# Designing a minibinder against a clostridial phospholipase D-like protein

An arginine stands on a helix beside a hydrophobic patch of our target, a phospholipase D-like domain-containing protein from Clostridia. The binder is a helical miniprotein of 73 residues. Every structure and every verdict on binding here comes from prediction, not measurement.

Target sequence: MERAIFYIDHVEELKEYIEKLLRKEAVSEVLISGTFDNEVYQEIIERTLITDNIKKSKIIIPMVGRNGIVSRNYINKICSAGGHMKINSKYRSNIVVIGNYALILSFSSKHYHNGTIKVNFEYCVVTNDEEVVKKITNKFNDIWNYSLPLVEN

Starting binder: MEYNFTKESLKEIIEEVEEFFEKQGKDPEPLVDVVEDAEDAEEVIFVLEIYADNQKTEEAKELFEKVIAILQQ

A model of the two together, with the target as the first chain:
Amino acid sequence: MERAIFYIDHVEELKEYIEKLLRKEAVSEVLISGTFDNEVYQEIIERTLITDNIKKSKIIIPMVGRNGIVSRNYINKICSAGGHMKINSKYRSNIVVIGNYALILSFSSKHYHNGTIKVNFEYCVVTNDEEVVKKITNKFNDIWNYSLPLVEN
Amino acid sequence: MEYNFTKESLKEIIEEVEEFFEKQGKDPEPLVDVVEDAEDAEEVIFVLEIYADNQKTEEAKELFEKVIAILQQ
């Protein structure tokens, strides 16, 4: 009864599910890796902030693309709230871990919209399988240890 | 704002980054990778400025200033 594997293909459903996970009493850790300028990821980080989980978070962002530079004020907001951010130009996984749940996200290929390159949410696979979450978490932390810190705590 | 963003200036920046981390006994590769993968000078400036601001050391400020000087030559 603890194993869950399911599929979310609507962004509104994903947002609701993530907030549900973040409001659980015993969220031990929040791990976030993926495209930082993506609206879905910005929502995930915002919900981590408003649920008071940012101090338990580790955020890996890749190299920021041409017009996707993350705002300095936004980075400083996260770091001032006690969040931990690192850059790794070689790590491309779209992963969110909240407590004992792993979310594997898929986004569309780049496309142009009003002269801007956009990447749209396609789906998310959710699992709470302990061995899968542990493997994902261990890989995340291995990459984290070799990533460029933006804030040293 | 016109920056000298060339393979030659990037090589100079990478050498400064390597020297900075080697003096501290730390691995330069995470920041070297970011510089090598940068699409323009603004990406390099953004990352190094945030890095220096958050390290809060004179050495990190000096690195950022050297990188700016290289990009402005």

Each candidate is made from the incumbent, the best design so far, and compared with it.

## V34I

Binder Val34, in helix 2, rests on target Met63. Is V34I predicted to bind more strongly?

No, it appears comparable, so the starting design stays. Isoleucine also reaches target Ile87 and Leu148, but the added contact brings no evident gain.

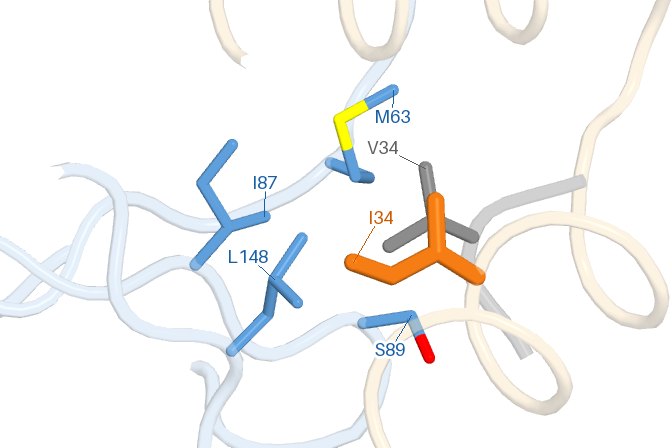
V34I beside target Met63, Ile87 and Leu148, with the old side chain gray, the new one orange and target residues blue. These views use one predicted model apiece and draw its polar contacts as dashes; only those that persist from model to model count as bonds in the text.

## E49D

Binder Glu49, in helix 3, lies against target Arg72 and forms a salt bridge with it. Is E49D positive, negative or null for predicted affinity?

Null, most likely, and Glu49 stays. The shorter aspartate loses the packing but keeps the bridge, suggesting that charge matters more than length.

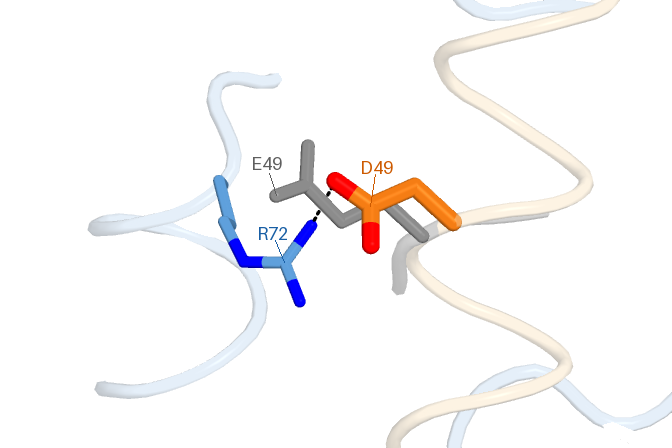
E49D beside target Arg72.

## F46H and E49Y

In binder helix 3, Phe46 touches target Ile69 and Glu49 pairs with Arg72. True or false: F46H with E49Y would cost some predicted binding?

True, and the incumbent stands. The candidate cannot be placed reliably on the target. Losing the acid is a plausible cause, though the histidine may contribute.

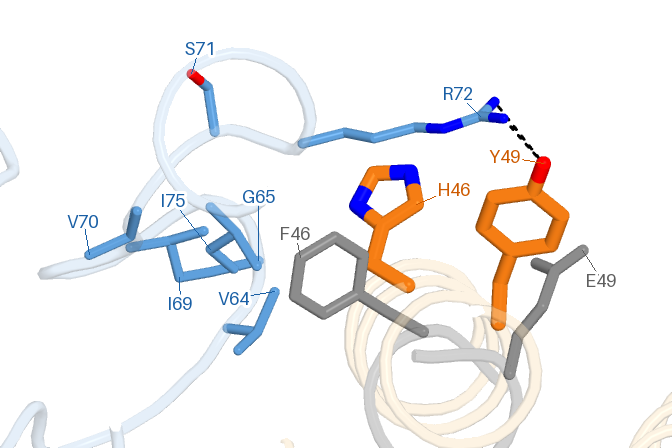
F46H and E49Y near target Val64, Ile69, Arg72 and Ile75.

## Y51R

Binder Tyr51, in helix 3, leans on target Leu148. How does Y51R affect the computed favourability of binding?

It goes up, making this the incumbent. Arginine keeps Leu148, adds Leu150 and hydrogen-bonds to the backbone of target Pro149. Its long aliphatic stem and polar tip probably suit a loop offering both leucines and exposed backbone.

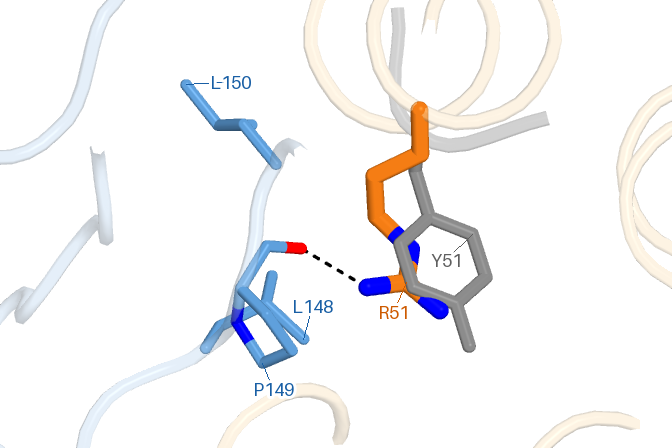
Y51R beside target Leu148, Pro149 and Leu150.

## Q55N

Binder Gln55, in helix 3, only grazes target Pro149, Leu150 and Glu152. What happens to predicted binding with Q55N?

It probably improves, and Asn55 is kept. Asparagine hydrogen-bonds to the backbone of Leu150 and Glu152 and nestles against Val151 and Glu152. Binder Lys26 and Arg51 also gain salt bridges to Glu152. The shorter amide seems better spaced for this loop.

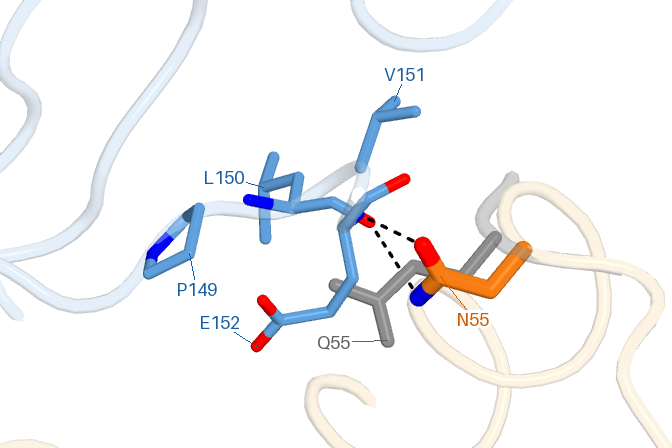
Q55N beside target Pro149, Leu150, Val151 and Glu152.

## E43Q

Binder Glu43, in helix 3, now sits against target Met63. How does E43Q change modelled binding?

It boosts it, and Gln43 joins the incumbent. Glutamine touches the same methionine, so the contacts do not explain the gain. A neutral group may be easier to shield from water here.

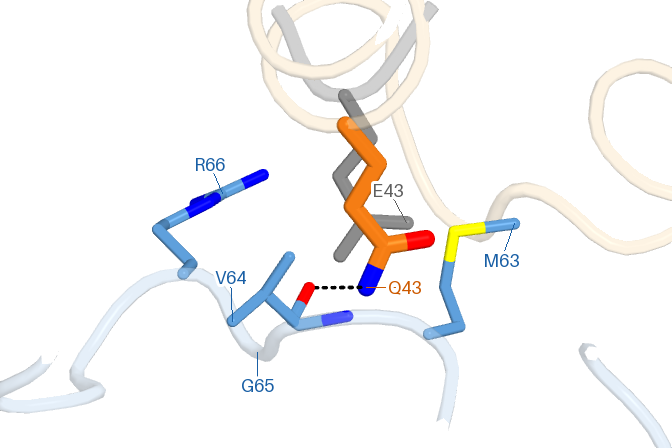
E43Q near target Met63, Val64 and Arg66.

## K26E, P30L and V34M

Binder Lys26, in a loop, pairs with target Glu152, while Pro30 and Val34 in helix 2 touch Leu148 and Met63. Is the variant with K26E, P30L and V34M predicted to bind more strongly?

No, it appears far weaker and is dropped. Leu30 adds target Tyr146, Met34 adds Leu148, and helix 3 picks up Arg66. However, the bridge from position 26 disappears, as does Asn55's bond to Leu150. Charge reversal and loss of proline are both suspects.

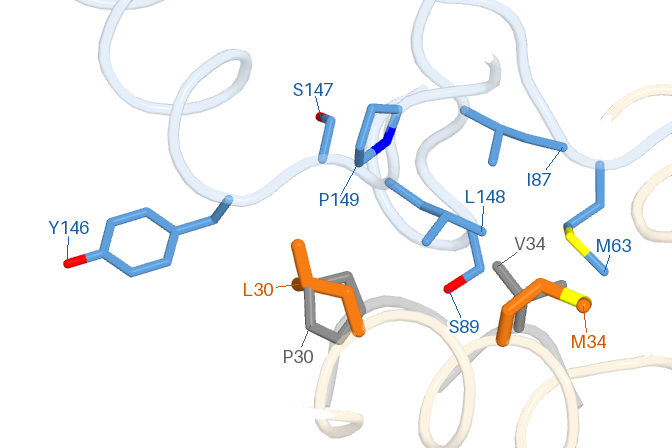
P30L and V34M near target Met63, Tyr146 and Leu148.

## V34I, E49F and I50F

Binder Val34 meets target Met63, Glu49 bridges to Arg72, and Ile50 fits against Arg72, Ile75 and Leu150. Are V34I, E49F and I50F together positive, negative or null for predicted affinity?

Strongly negative, most likely, so none is kept. No dependable binding mode emerges. V34I was neutral earlier, which points toward the phenylalanines: one removes a salt bridge, and the other may crowd the interface.

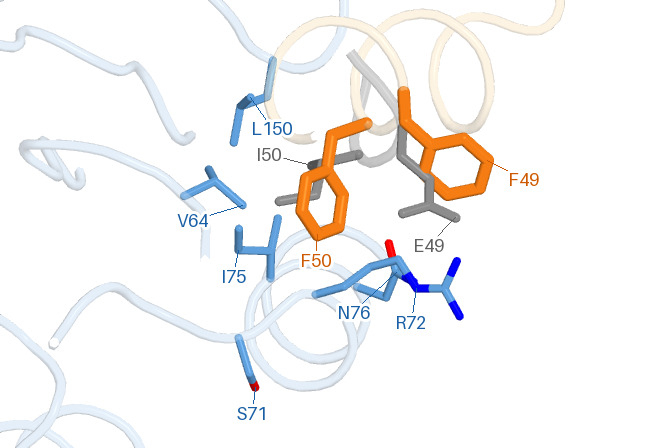
E49F and I50F near target Arg72, Ile75 and Leu150.

## D37Y, E49Q and R51V

Binder Asp37, in helix 2, hydrogen-bonds to target Ser89 and pairs with Lys90. Glu49 holds Arg72, and Arg51 spans the loop from Leu148 to Glu152. True or false: D37Y, E49Q and R51V would cost predicted binding?

True, a great deal, and the incumbent remains. The candidate's position on the target is uncertain. Each mutation removes a charged partner, so blame cannot be assigned to just one.

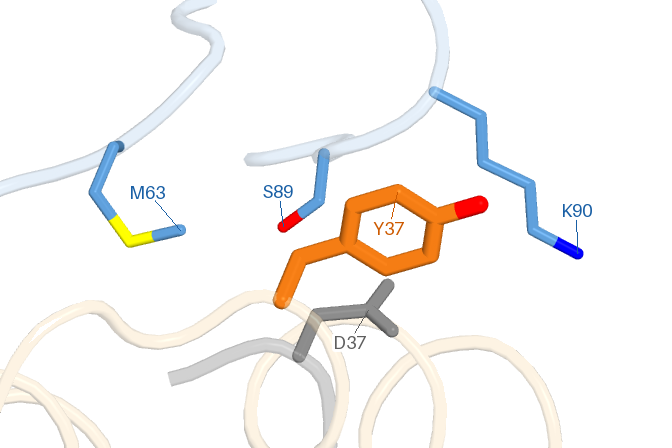
D37Y beside target Met63, Ser89 and Lys90.

## V34P and D53I

Binder Val34 rests on target Met63, while Asp53, in helix 3, bridges to Arg72 and hydrogen-bonds to Asn76. How do V34P and D53I affect the computed favourability of binding?

It falls sharply, and both are discarded. The model finds no convincing arrangement. Proline could kink helix 2, and isoleucine can make neither of the aspartate's polar bonds.

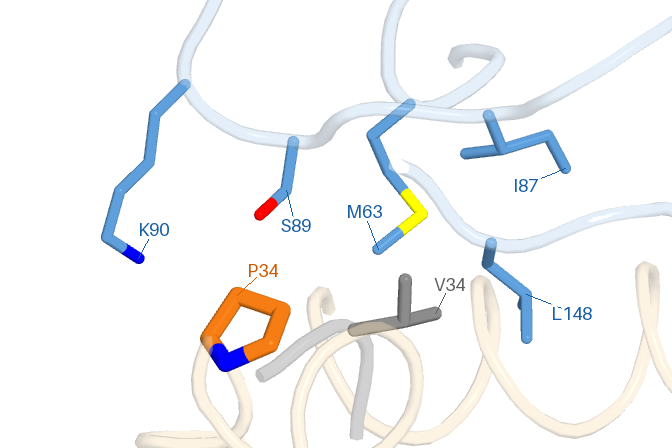
V34P, laid onto the earlier design's pose, near target Met63, Ile87 and Leu148.

## F20Y and N54L

Binder Phe20, in helix 1, has no lasting target contact. Asn54, in helix 3, hydrogen-bonds to target Asn76 and touches Cys79 and Val151. What happens to predicted binding with F20Y and N54L?

It probably improves, and both are carried forward. Tyr20 hydrogen-bonds to target Glu152, while Leu54 settles among Cys79, Leu150 and Val151. That nonpolar patch plausibly prefers leucine to an amide, though either mutation could supply the gain.

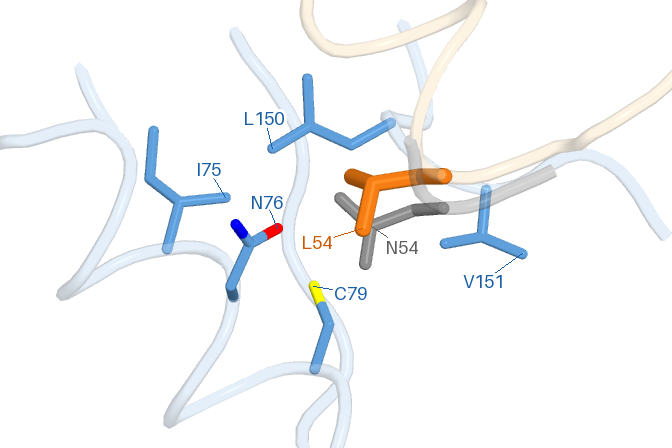
N54L among target Asn76, Cys79, Leu150 and Val151.

## Y20R

Binder Tyr20 now lies against target Glu152 and hydrogen-bonds to it. How, briefly, does Y20R change modelled binding?

It erodes it severely, so Tyr20 stays. Despite the acid nearby, the arginine variant has no trustworthy placement. Phenylalanine served here without a steady target contact, so the ring may support the binder's own fold.

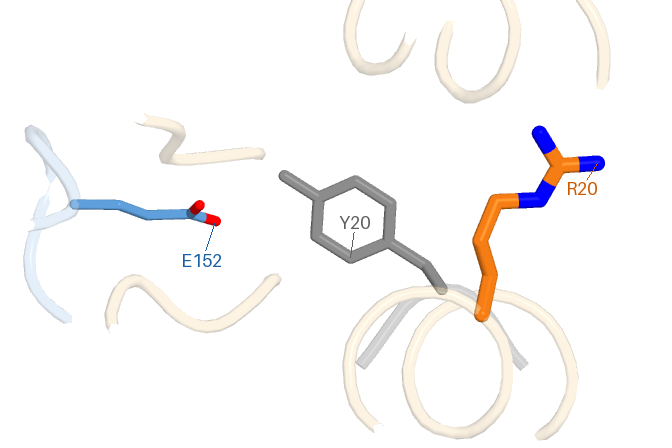
Y20R, laid onto the earlier design's pose, beside target Glu152.

## L31M, V34I and L54R

In binder helix 2, Leu31 touches target Leu148, and Val34 touches Leu148 and Met63. Leu54 covers Cys79, Leu150 and Val151. Is the variant with L31M, V34I and L54R predicted to bind more strongly?

No, it appears much weaker and is set aside. Its docking is unresolved. The other two changes are conservative, so a charge on Leu54's nonpolar patch is the likeliest cause.

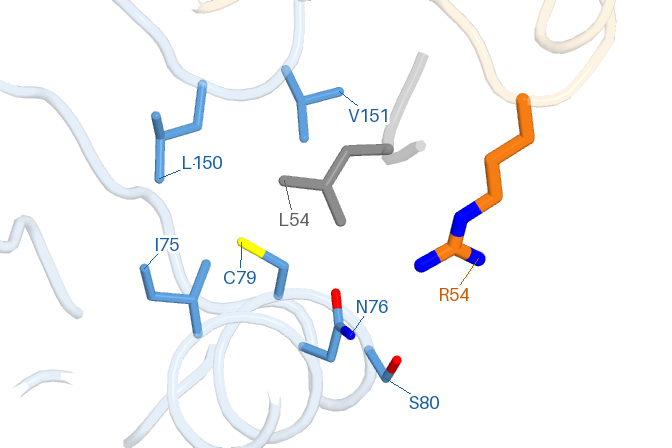
L54R, laid onto the earlier design's pose, near target Cys79, Leu150 and Val151.

## P30H

Binder Pro30, early in helix 2, presses on target Leu148. Is P30H positive, negative or null for predicted affinity?

Heavily negative, most likely, and Pro30 stays. Histidine keeps Leu148, adds Pro149 and hydrogen-bonds to Glu152, so the contacts do not account for the loss. Proline's rigid, compact ring may help set the start of the helix.

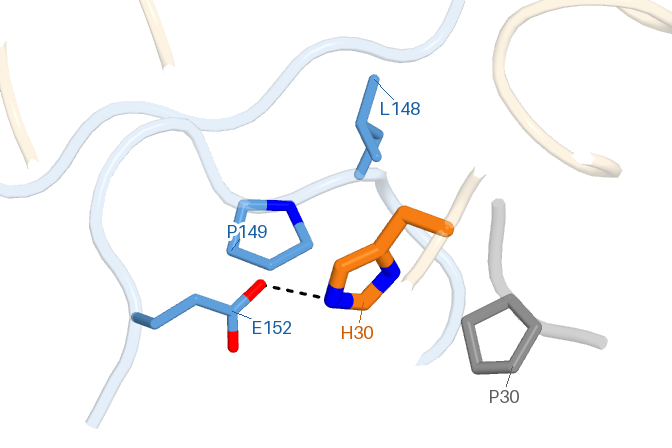
P30H, with the old binder laid onto the new pose, beside target Leu148, Pro149 and Glu152.

## P30F, E42F and R51V

Binder Pro30 meets target Leu148, and Arg51 grips the same loop. Glu42, in helix 3, has no regular partner on the target. True or false: P30F, E42F and R51V would cost predicted binding?

True, and the loss is large, leaving the incumbent in place. No credible complex is modelled. Losing proline or Arg51's polar bonds could each be responsible, and the effect of E42F is unknown.

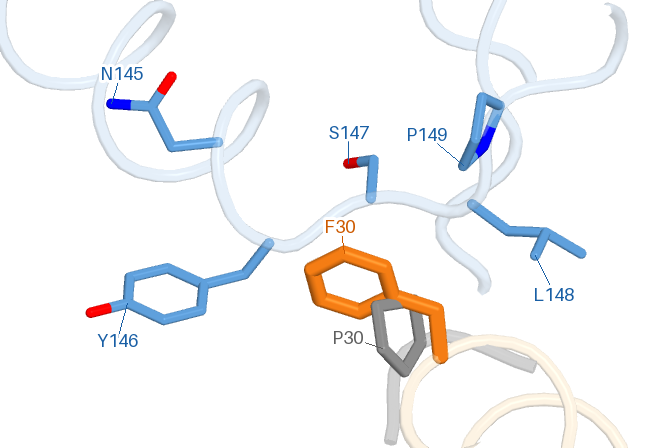
P30F near target Tyr146, Ser147, Leu148 and Pro149.

## E29D, L31M and F46A

Binder Glu29, in helix 2, makes no consistent target contact. Leu31 touches target Leu148, and Phe46 now lies on Val64, Arg72 and Ile75. How do E29D, L31M and F46A affect the computed favourability of binding?

It rises, and all three enter the incumbent. Asp29 stays clear of the target, Met31 keeps Leu148, and Ala46 retains only Val64. Binder Pro30 gains Tyr146 and Ser147, and Asp33 gains Lys90. Removing the ring may let the binder settle differently, but no single mutation can be credited.

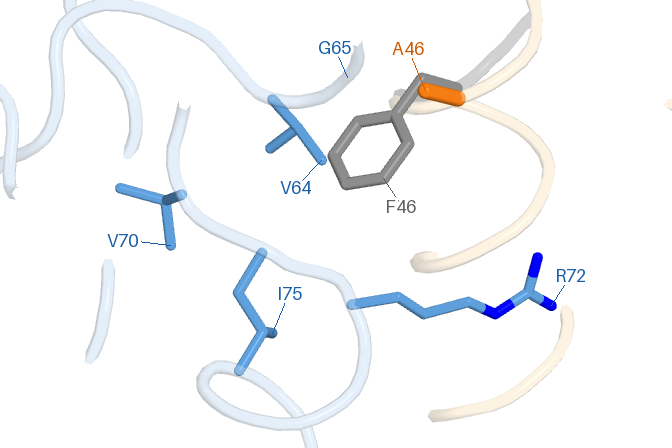
F46A near target Val64, Arg72 and Ile75.

## V34I, R51Y and L54R

Binder Val34 touches target Met63, Ile87 and Leu148. Arg51 holds the Leu148 to Glu152 loop, and Leu54 covers Cys79, Leu150 and Val151. What happens to predicted binding with V34I, R51Y and L54R?

It probably deteriorates, so the incumbent is retained. Ile34 keeps the same partners, but Tyr51 touches only Leu148. Arg54 hydrogen-bonds to target Asn76 while giving up Cys79 and Val151. The losses at 51 and 54 are the likely reason.

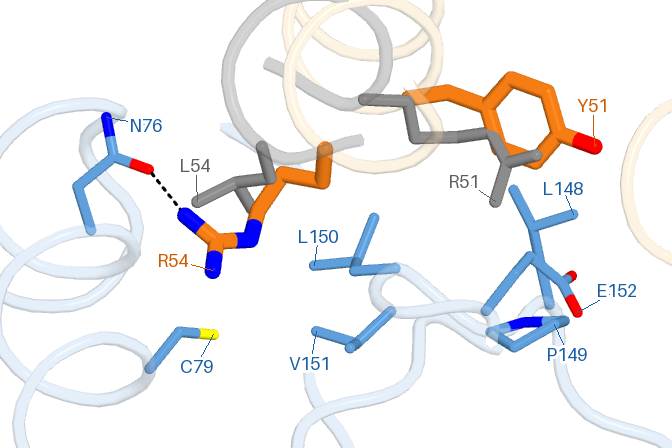
R51Y and L54R near target Asn76, Cys79 and the Leu148 to Glu152 loop.

## The final design

The best design carries F20Y, E29D, L31M, E43Q, F46A, Y51R, N54L and Q55N. It is predicted to bind far better than the start, with a confidently modelled interface.

Final binder: MEYNFTKESLKEIIEEVEEYFEKQGKDPDPMVDVVEDAEDAEQVIAVLEIRADLNKTEEAKELFEKVIAILQQ

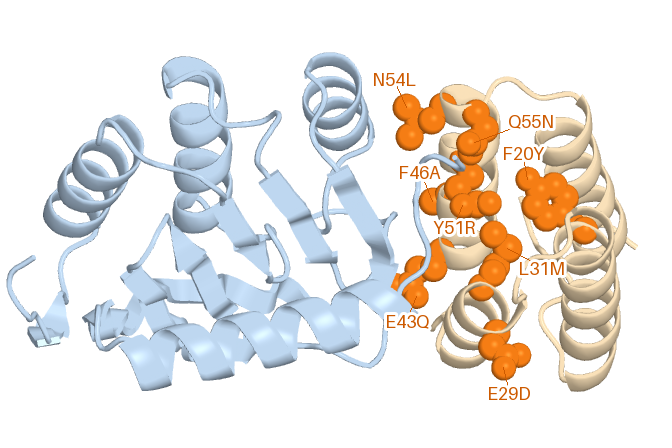
The final complex, with the target pale blue, the binder pale orange and side chains that differ from the start as orange spheres.

## What this target wants

The predictions favor a close hold on the target's Leu148 to Glu152 loop. Binder Arg51 and Asn55 bond to its backbone, Lys26 and Arg51 pair with Glu152, and Pro30 and Met31 rest on Leu148.

They also favor moderately sized nonpolar side chains: binder Val34 against target Met63 and Ile87, Ile50 against Ile75, and Leu54 against Cys79, Leu150 and Val151. Acids at binder positions 49 and 53 meet target Arg72, and Asp37 meets Ser89 and Lys90. Neutral glutamine is preferred to glutamate at 43, and alanine suffices at 46. An aromatic ring is favored at 20, although Tyr20 is not among the final design's steady contacts.

Avoid replacing Pro30, putting arginine at 20 or 54, or stripping the charges from 37, 49, 51 and 53, bearing in mind that most of these warnings come from combined mutations. Extra contacts alone do not guarantee better predicted binding.